# Design review: a nanobody against a Leptolyngbya DUF2605 protein

The surface covered by this nanobody (VHH) was a helical face on which aromatic and aliphatic side chains lay alongside polar and charged ones. It belonged to a DUF2605 domain-containing protein from an unclassified Leptolyngbya, and the sequence shown may be one domain of that protein.

Target: MAVMFFPEPSNVPEQPLVQTILEPLLDNFQYWFNEATVLLTAPESNCLDVDNRRTLIERIRVAEKEVATVRVLLAATDGQAGIEPLMVRDWHHLVAQYWQVARQVRQTNYSIQPGDDST

Starting binder: QVQLVESGGGSVQAGGSLRLSCAASGSTSSINAMAWFRQAPGKGREGVAVIQMDIYYADAVKGRFTISQDNAKNTLYLQMNSLKPEDTAMYYCAAAFLVLRPQDVFKPELYQYWGQGTQVTVSS

The predicted pose of the binder on its target:
Amino acid sequence: MAVMFFPEPSNVPEQPLVQTILEPLLDNFQYWFNEATVLLTAPESNCLDVDNRRTLIERIRVAEKEVATVRVLLAATDGQAGIEPLMVRDWHHLVAQYWQVARQVRQTNYSIQPGDDST
Amino acid sequence: QVQLVESGGGSVQAGGSLRLSCAASGSTSSINAMAWFRQAPGKGREGVAVIQMDIYYADAVKGRFTISQDNAKNTLYLQMNSLKPEDTAMYYCAAAFLVLRPQDVFKPELYQYWGQGTQVTVSS
């Protein structure tokens, strides 16, 4: 639903906005990558194609390392380090992919109470 | 680079309905979350409804208000039914570049773009 405001992969957040909110941005992506890891390693995700699940987990692991690296650079530069907007776009795409998978898992495993997700 | 313009506010009797609109223009492709906030005189801004992947409502408005959007027109809506005097406030449209955590969706400091607001007055 909110993803519909960003239908094209080439959409890149404006650099001044990214720099202004970088700490909350990292916290938000780390939250969603953690949520994705929990879902994709839980038994509920066994309904997913094995290769697609493994690929998504690996992409998330790479993204988590990128977040960790940006945090280290922020600490080392007293908050002056920037981030490439294309990296943020890629992180948004990854979260959107996770949301699609989460809906698929929810529909497959929780048809009685679709809003009661245990992940 | 995003402009938000609210409309649809006004005065109604308790029990009445209003529909607020928020037209978004500019670099709208960078927005991940849109929300309605409200501020009553002498109080802070409080979240009313948020739409991103899921829809979130404040407890005070659940079952009475409905948030929706029309992506073709870049317009956010708030249908407000069964209005009460305590709903009287300035209503603001807000947009965030972030993908917000569920616990953060009602934090006004995480929204980068704000409209000028539209007044809703509910008389008893």

All structures and outcomes here were computed, so they are plausible predictions that have not been checked by measurement. Residues are numbered sequentially along each chain, without an antibody scheme. Each step made one or more swaps in the running best and was compared with it.

## CDR3 and the target's helical face

Step 1 made the CDR3 swaps F97W+V99P, and the predicted binding improved relative to the starting design. Binder F97 had rested against target I21 and L25, whereas W97 reached L25, V88 and H92 and made a backbone hydrogen bond to H92. Binder P99 kept the valine's contacts with target W32, V95 and W99 and added F29, giving up a backbone hydrogen bond to N28.

The binder shifted, bringing its S30 into a backbone hydrogen bond with target H92 and its N32 against target H92 and W99. Fuller coverage of these aromatic residues may have helped, although neither swap could be credited alone. Both were carried forward.

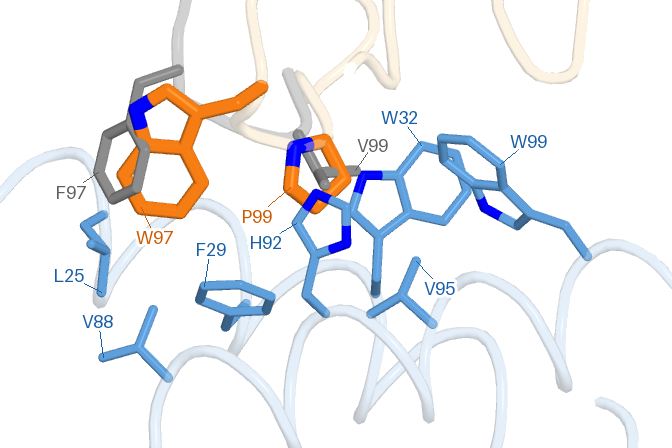
F97W+V99P beside target F29, W32, H92 and W99, with old side chains in gray, new ones in orange and target residues in blue. In every panel, a dashed line is a polar contact in that particular model; a bond that most other predictions lack is treated as absent in the text.

In step 2, D104I was expected to weaken binding. Both the aspartate and the isoleucine at this CDR3 position only grazed target N28, and binder Q52 and R101 gained hydrogen bonds to target R103 and N28, respectively. The contacts did not explain the decline, and D104 stayed.

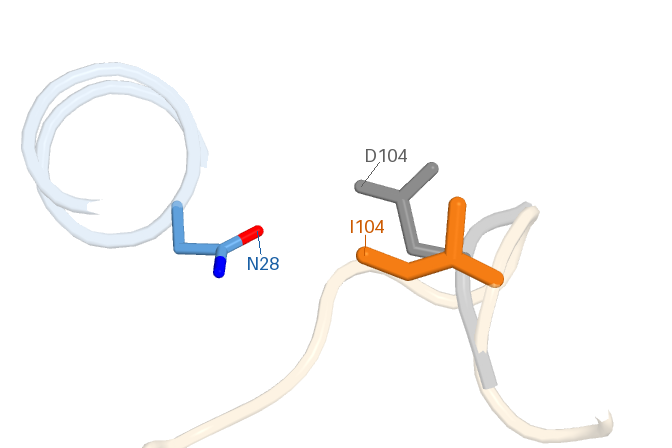
D104I beside target N28.

Step 3, R101T+D104L, weakened binding in the model. In CDR3, R101 had lain along target D27, N28 and Y31. Threonine kept the latter two and the backbone hydrogen bond to N28 but no longer reached D27, while binder L104 remained at the fringe of N28. Losing a long, positive side chain near an acid may have mattered, but so may replacing binder D104. Neither swap was kept.

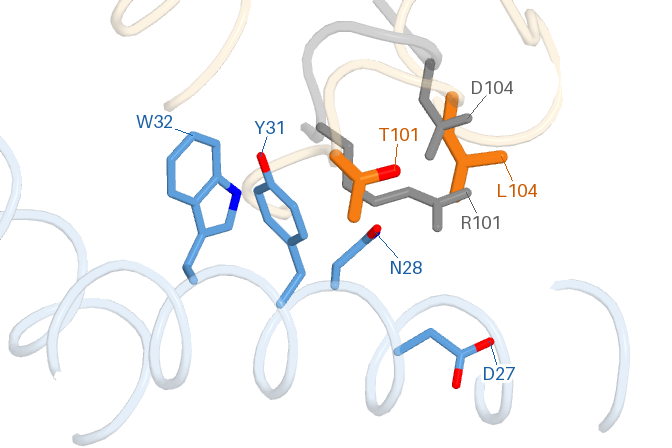
R101T+D104L with target D27, N28, Y31 and W32.

## CDR2 and the center of CDR3

D54P+L98A, step 4, was worth a look because it greatly impaired predicted binding. In CDR2, proline removed the salt bridge between binder D54 and target R106 and only brushed target T119. In CDR3, L98 had contacted target L25, N28 and F29, of which alanine retained only L25. The binder moved, and its M53 left target W32. Either the lost charge pair or the lost packing could have been responsible, and the pair was discarded.

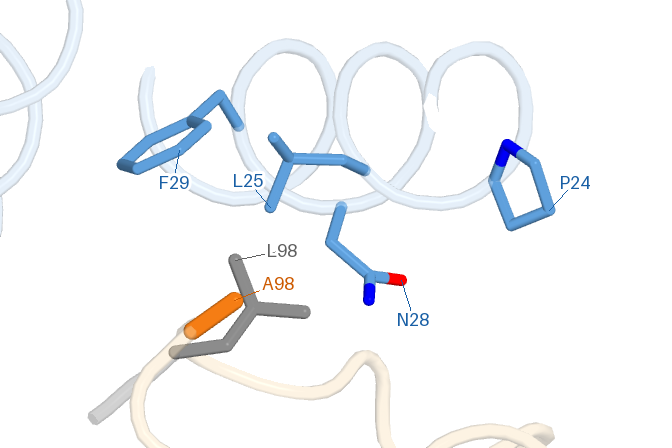
L98A with target P24, L25, N28 and F29.

For step 5, M53F, the prediction was improved binding relative to the running best. This CDR2 methionine had touched target W32, W99 and A102. With a shift in pose, phenylalanine kept those contacts and extended to target R103 and R106. Its broad, uncharged ring probably suited a site lined by tryptophans and the long side chains of arginines. F53 was carried forward.

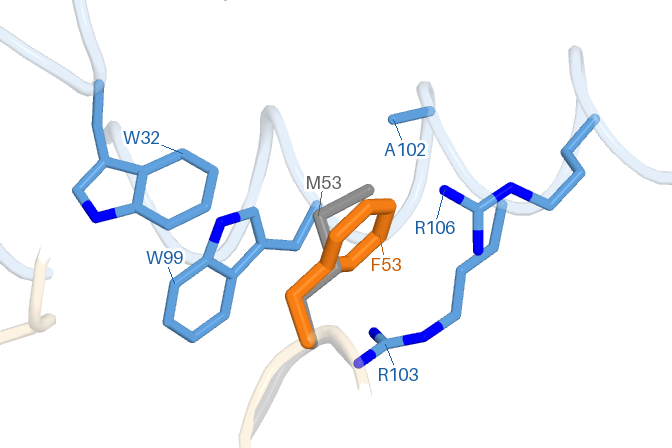
M53F among target W32, W99, A102, R103 and R106.

At step 6, L98G+Y113F in CDR3 was expected to weaken binding. Glycine gave up the leucine's packing against target L25, N28 and F29, leaving only glancing contact with F29 and H92. Binder position 113 had no lasting contact with either ring in place. The pose changed, and binder W97 lost its hold on target H92, although backbone hydrogen bonds formed elsewhere. The missing leucine was the likelier cause, but it was not tested alone. Both swaps were dropped.

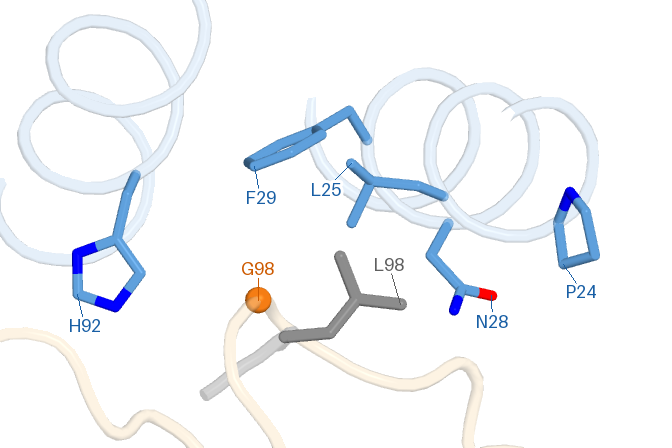
L98G near target L25, N28, F29 and H92.

## The loops around target H92 and W99

Step 7, N32Y+F53R, sharply weakened modelled binding. In CDR1, tyrosine still lay against target H92 and W99 as asparagine had, with its hydrogen bond now going to the H92 backbone. Binder R53 kept target W32 and W99 and hydrogen-bonded to Y98, but lost the packing on A102, R103 and R106 and put a positive charge near R106. The binder shifted, and its S30 lost the bond to target H92. Charge repulsion plausibly contributed, and neither swap was retained.

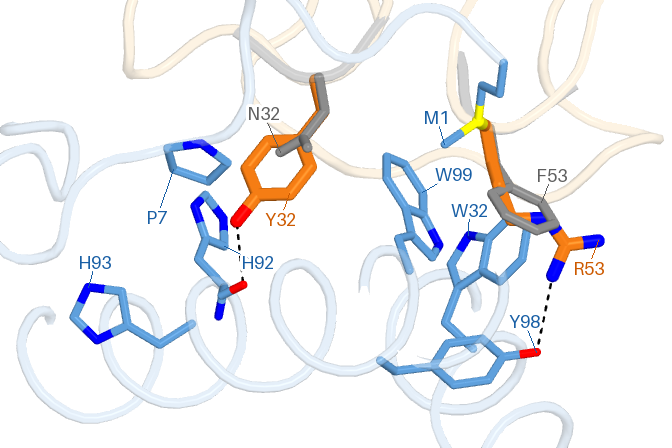
N32Y+F53R near target W32, H92, Y98 and W99, with the old binder laid onto the new pose.

P99Y, step 8, deserved attention because it severely impaired predicted binding. The CDR3 proline had nestled among target F29, W32, V95 and W99. Tyrosine kept V95 and W99 but traded packing on F29 and W32 for H92 and A96, with a backbone hydrogen bond to W32. In CDR1, S30 lost its hydrogen bond and N32 its packing. The larger ring seemed to fit only at the neighboring loop's expense, so proline stayed.

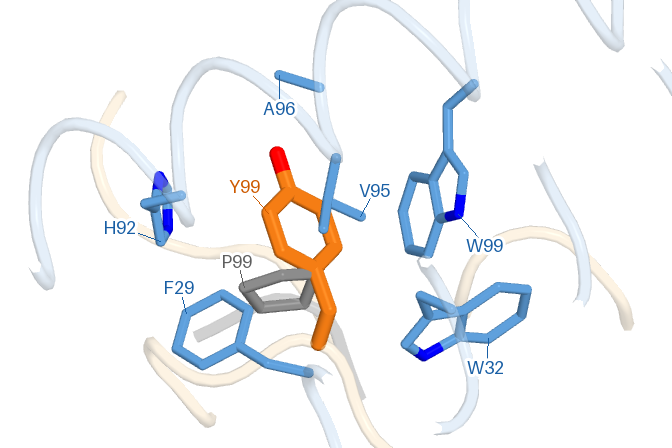
P99Y among target F29, W32, H92, V95, A96 and W99.

## CDR2 at target R103, and the flanks of CDR3

Step 9 introduced Q52G+R101K, and the computed binding improved over the running best. In CDR2, Q52 had leaned on target W99, whereas glycine made a backbone hydrogen bond to target R103, as did the neighboring F53. In CDR3, lysine preserved the arginine's contacts with target N28 and Y31 but not D27. A backbone hydrogen bond to target W32 also passed from binder L100 to P99. Glycine may have let the CDR2 backbone settle closer, though the swaps were not separated. Both were carried forward.

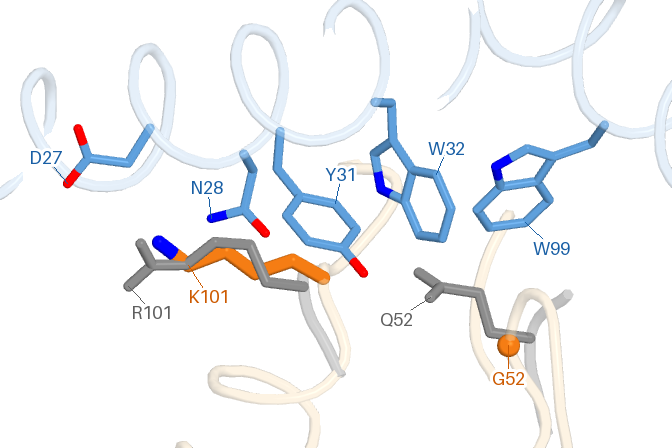
Q52G+R101K with target D27, N28, Y31, W32 and W99.

In step 10, F53D+A96S was expected to weaken binding greatly. Aspartate kept contact with target W32 and W99 and the backbone bond to R103, but lost the ring's packing against A102, R103 and R106. Binder position 96, in CDR3, had no stable contact before or after. Binder S30 and G52 lost their hydrogen bonds, and W97 left target V88. A negative charge near the arginines apparently did not make up for these losses, and the pair was set aside.

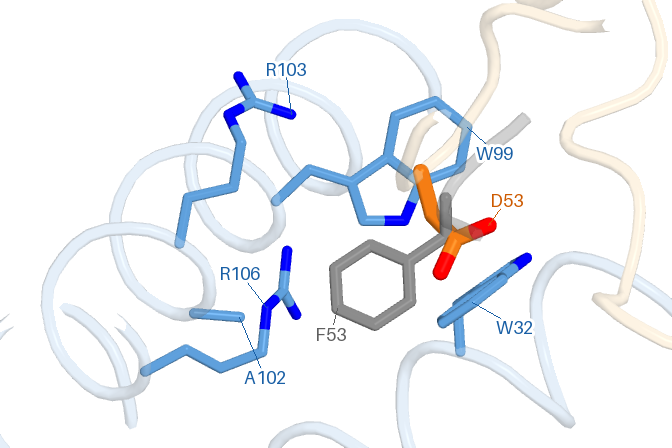
F53D with target W32, W99, A102, R103 and R106.

Step 11, F53E, weakened predicted binding. Of the phenylalanine's partners, glutamate held only target W32 and W99, and it formed no salt bridge with either arginine. The binder shifted, its W97 gaining target I21 while its S30 and G52 lost their hydrogen bonds. This lone swap suggested that filling the site mattered more than complementing its charge. F53 remained.

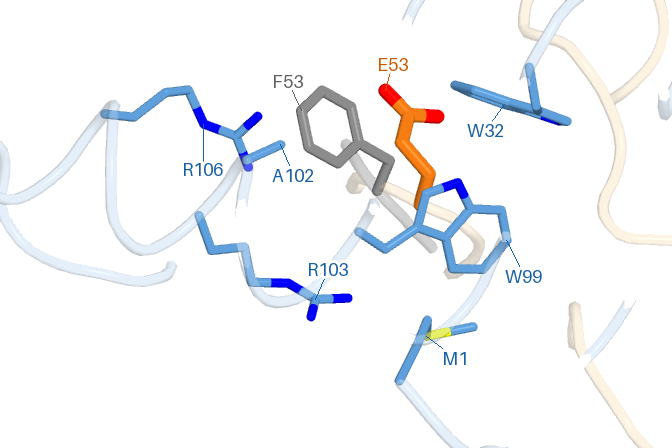
F53E beside target W32, W99, A102, R103 and R106.

W97S, step 12, was worth a look because it left predicted binding about the same. The CDR3 tryptophan had covered target V88 and H92 and made a backbone hydrogen bond to H92, which serine merely brushed. Binder S30 and N32 also lost their hydrogen bonds to that histidine. The contacts did not explain why so much loss was tolerated. The running best kept W97.

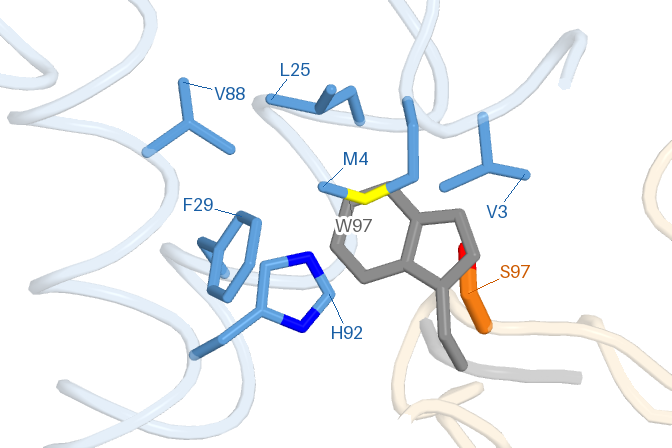
W97S near target L25, F29, V88 and H92.

For step 13, F53R+K101R, the prediction was much weaker binding than the running best. Binder R53 again exchanged packing on target A102, R103 and R106 for a hydrogen bond to Y98 and a like charge beside R106. Binder R101 made the same contacts with target N28 and Y31 as lysine had. Binder S30 and G52 lost their hydrogen bonds, and L98 left target F29. The contacts pointed toward position 53 without isolating it, and both swaps were dropped.

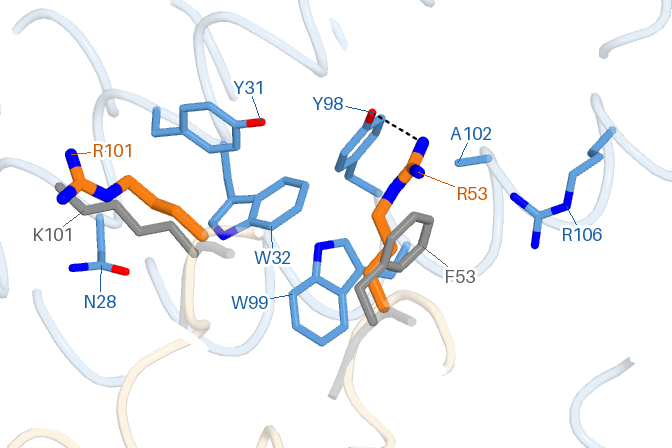
F53R+K101R with target N28, Y31, Y98, W99 and R106.

## CDR1 and the edge at target P24 and N28

At step 14, N32G+D104E was expected to weaken binding. In CDR1, glycine surrendered the asparagine's hydrogen bond to target H92 and nearly all its contact with H92 and W99. Binder D104 had by now formed a hydrogen bond to target N28, and glutamate preserved it. Elsewhere, binder F53 lost its packing on target R103, and binder L110 left target P24. The missing asparagine offered the more obvious explanation, but the longer acid could not be cleared. Neither was kept.

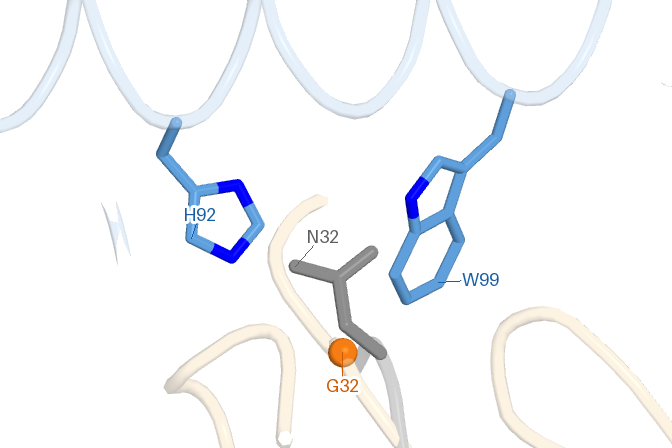
N32G beside target H92 and W99.

Step 15, L100P+L110I in CDR3, greatly weakened binding in the model. Binder L100 had only skimmed target N28 and W32, and proline made a backbone hydrogen bond to W32. Isoleucine at binder 110 lost the leucine's contact with target P24. The pose shifted, costing binder D104 its bond to target N28 and binder F53 its packing on target R103. Proline may have constrained the loop unfavorably, though its effect could not be told apart from the isoleucine's. Both leucines stayed.

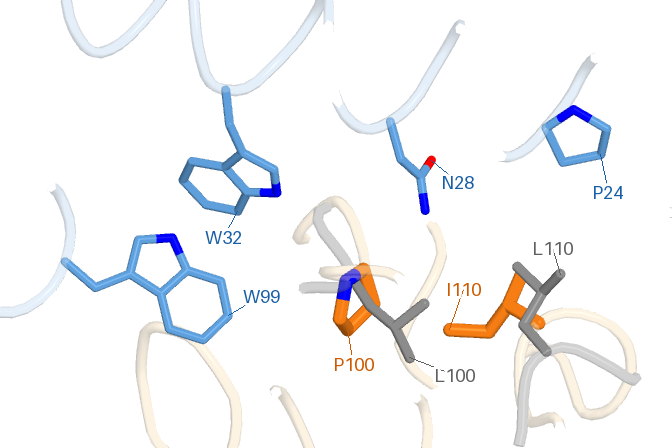
L100P+L110I with target P24, N28, W32 and W99.

## Binder position 53 together with CDR3

F53R+W97F, step 16, merited a look because it impaired predicted binding. Binder R53 once more reached target W32, W99 and Y98, with less packing than phenylalanine and its charge close to target R106. Binder F97 kept the tryptophan's interactions with target H92 but lost V88, and binder S30 and G52 lost their hydrogen bonds. The result was consistent with arginine fitting poorly at 53, and the pair was not adopted.

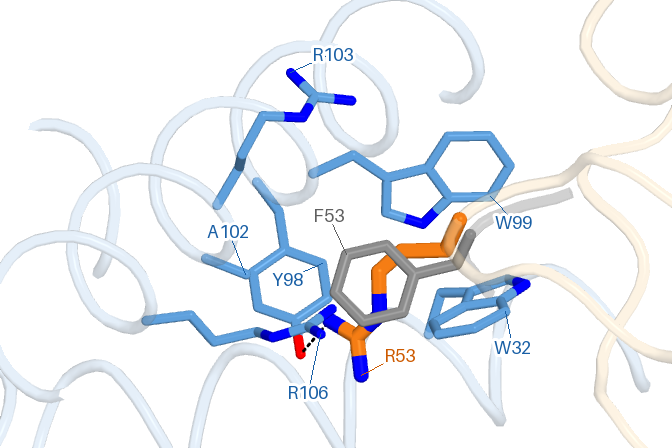
F53R among target W32, Y98, W99, A102, R103 and R106.

Step 17 made F53N+K101R, and the computed binding fell far below the running best. Asparagine retained only target W32 and W99, while binder R101 kept target Y31 but lost N28. As the binder moved, it gained some contacts, but its G52 lost target R103 and its L98 lost target N28 and F29. A small polar residue seemed a poor substitute for the ring even without a charge, although R101 may have contributed. Both swaps were discarded.

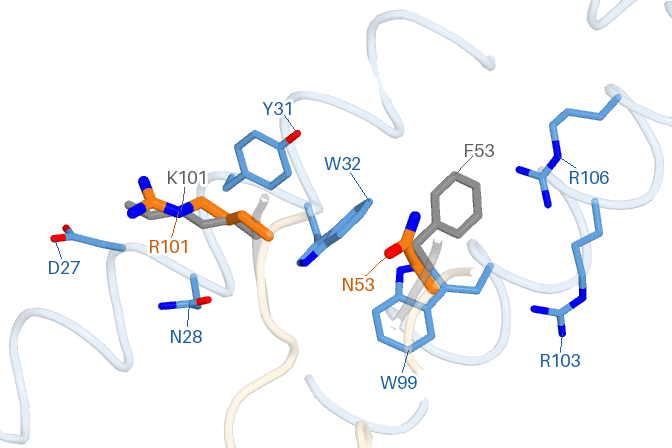
F53N+K101R with target N28, Y31, W32, W99 and R103.

In step 18, F53A+D104V was expected to weaken binding severely. Alanine still touched target W32 and W99 but lost A102, R103 and R106, and valine could not reproduce the aspartate's hydrogen bond to target N28. Binder S30 and G52 also lost their hydrogen bonds. Each swap removed a plausibly useful interaction, so the cost may have been shared. Neither was carried forward.

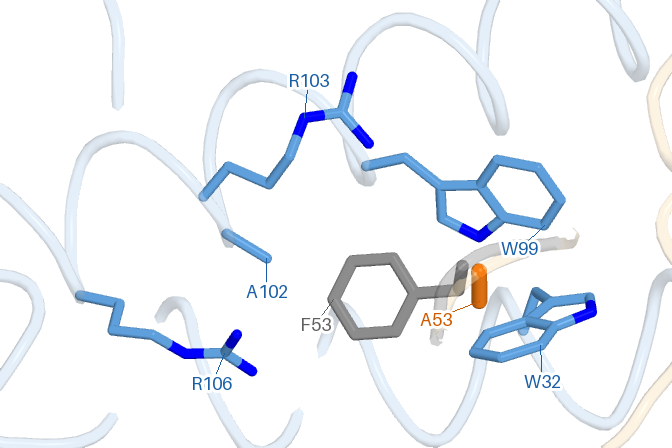
F53A with target W32, W99, A102, R103 and R106.

## The interface as a whole

The best design overall came from step 9 and carried Q52G+M53F+F97W+V99P+R101K. It was predicted to bind far better than the start, and its interface was modelled with confidence.

Final binder: QVQLVESGGGSVQAGGSLRLSCAASGSTSSINAMAWFRQAPGKGREGVAVIGFDIYYADAVKGRFTISQDNAKNTLYLQMNSLKPEDTAMYYCAAAWLPLKPQDVFKPELYQYWGQGTQVTVSS

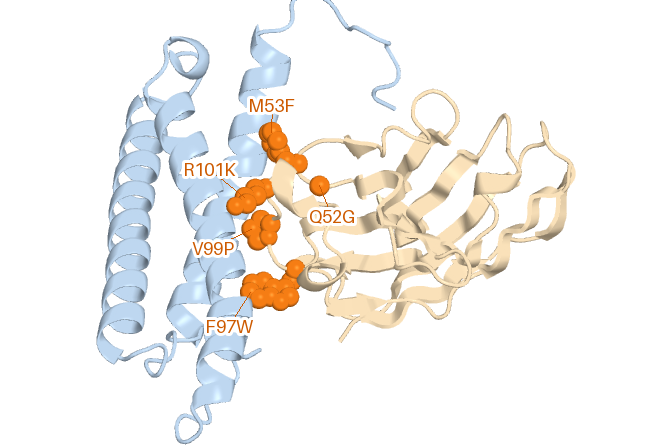
The final complex, with the target in pale blue, the binder in pale orange and side chains that differ from the start as orange spheres.

The predictions most clearly favored a large, nonpolar ring at binder 53, where phenylalanine spanned target W32, W99, A102, R103 and R106, and a compact residue at binder 99, where proline sat among target F29, W32, V95 and W99. Paired swaps gave less direct support to glycine at binder 52 beside target R103, an acid at binder 54 facing target R106, and leucine at binder 98 against target L25, N28 and F29. The favored design also placed polar binder N32 at target H92, binder K101 and D104 at target N28, and binder L110 on target P24. Binder 97 was more forgiving, with serine doing about as well as tryptophan.

The predictions argued against charged, polar or very small replacements for binder F53, a bulky tyrosine at binder 99 and hydrophobic residues at binder 104. With less certainty, they also discouraged trimming binder L98 or N32 and replacing binder L100 and L110 together.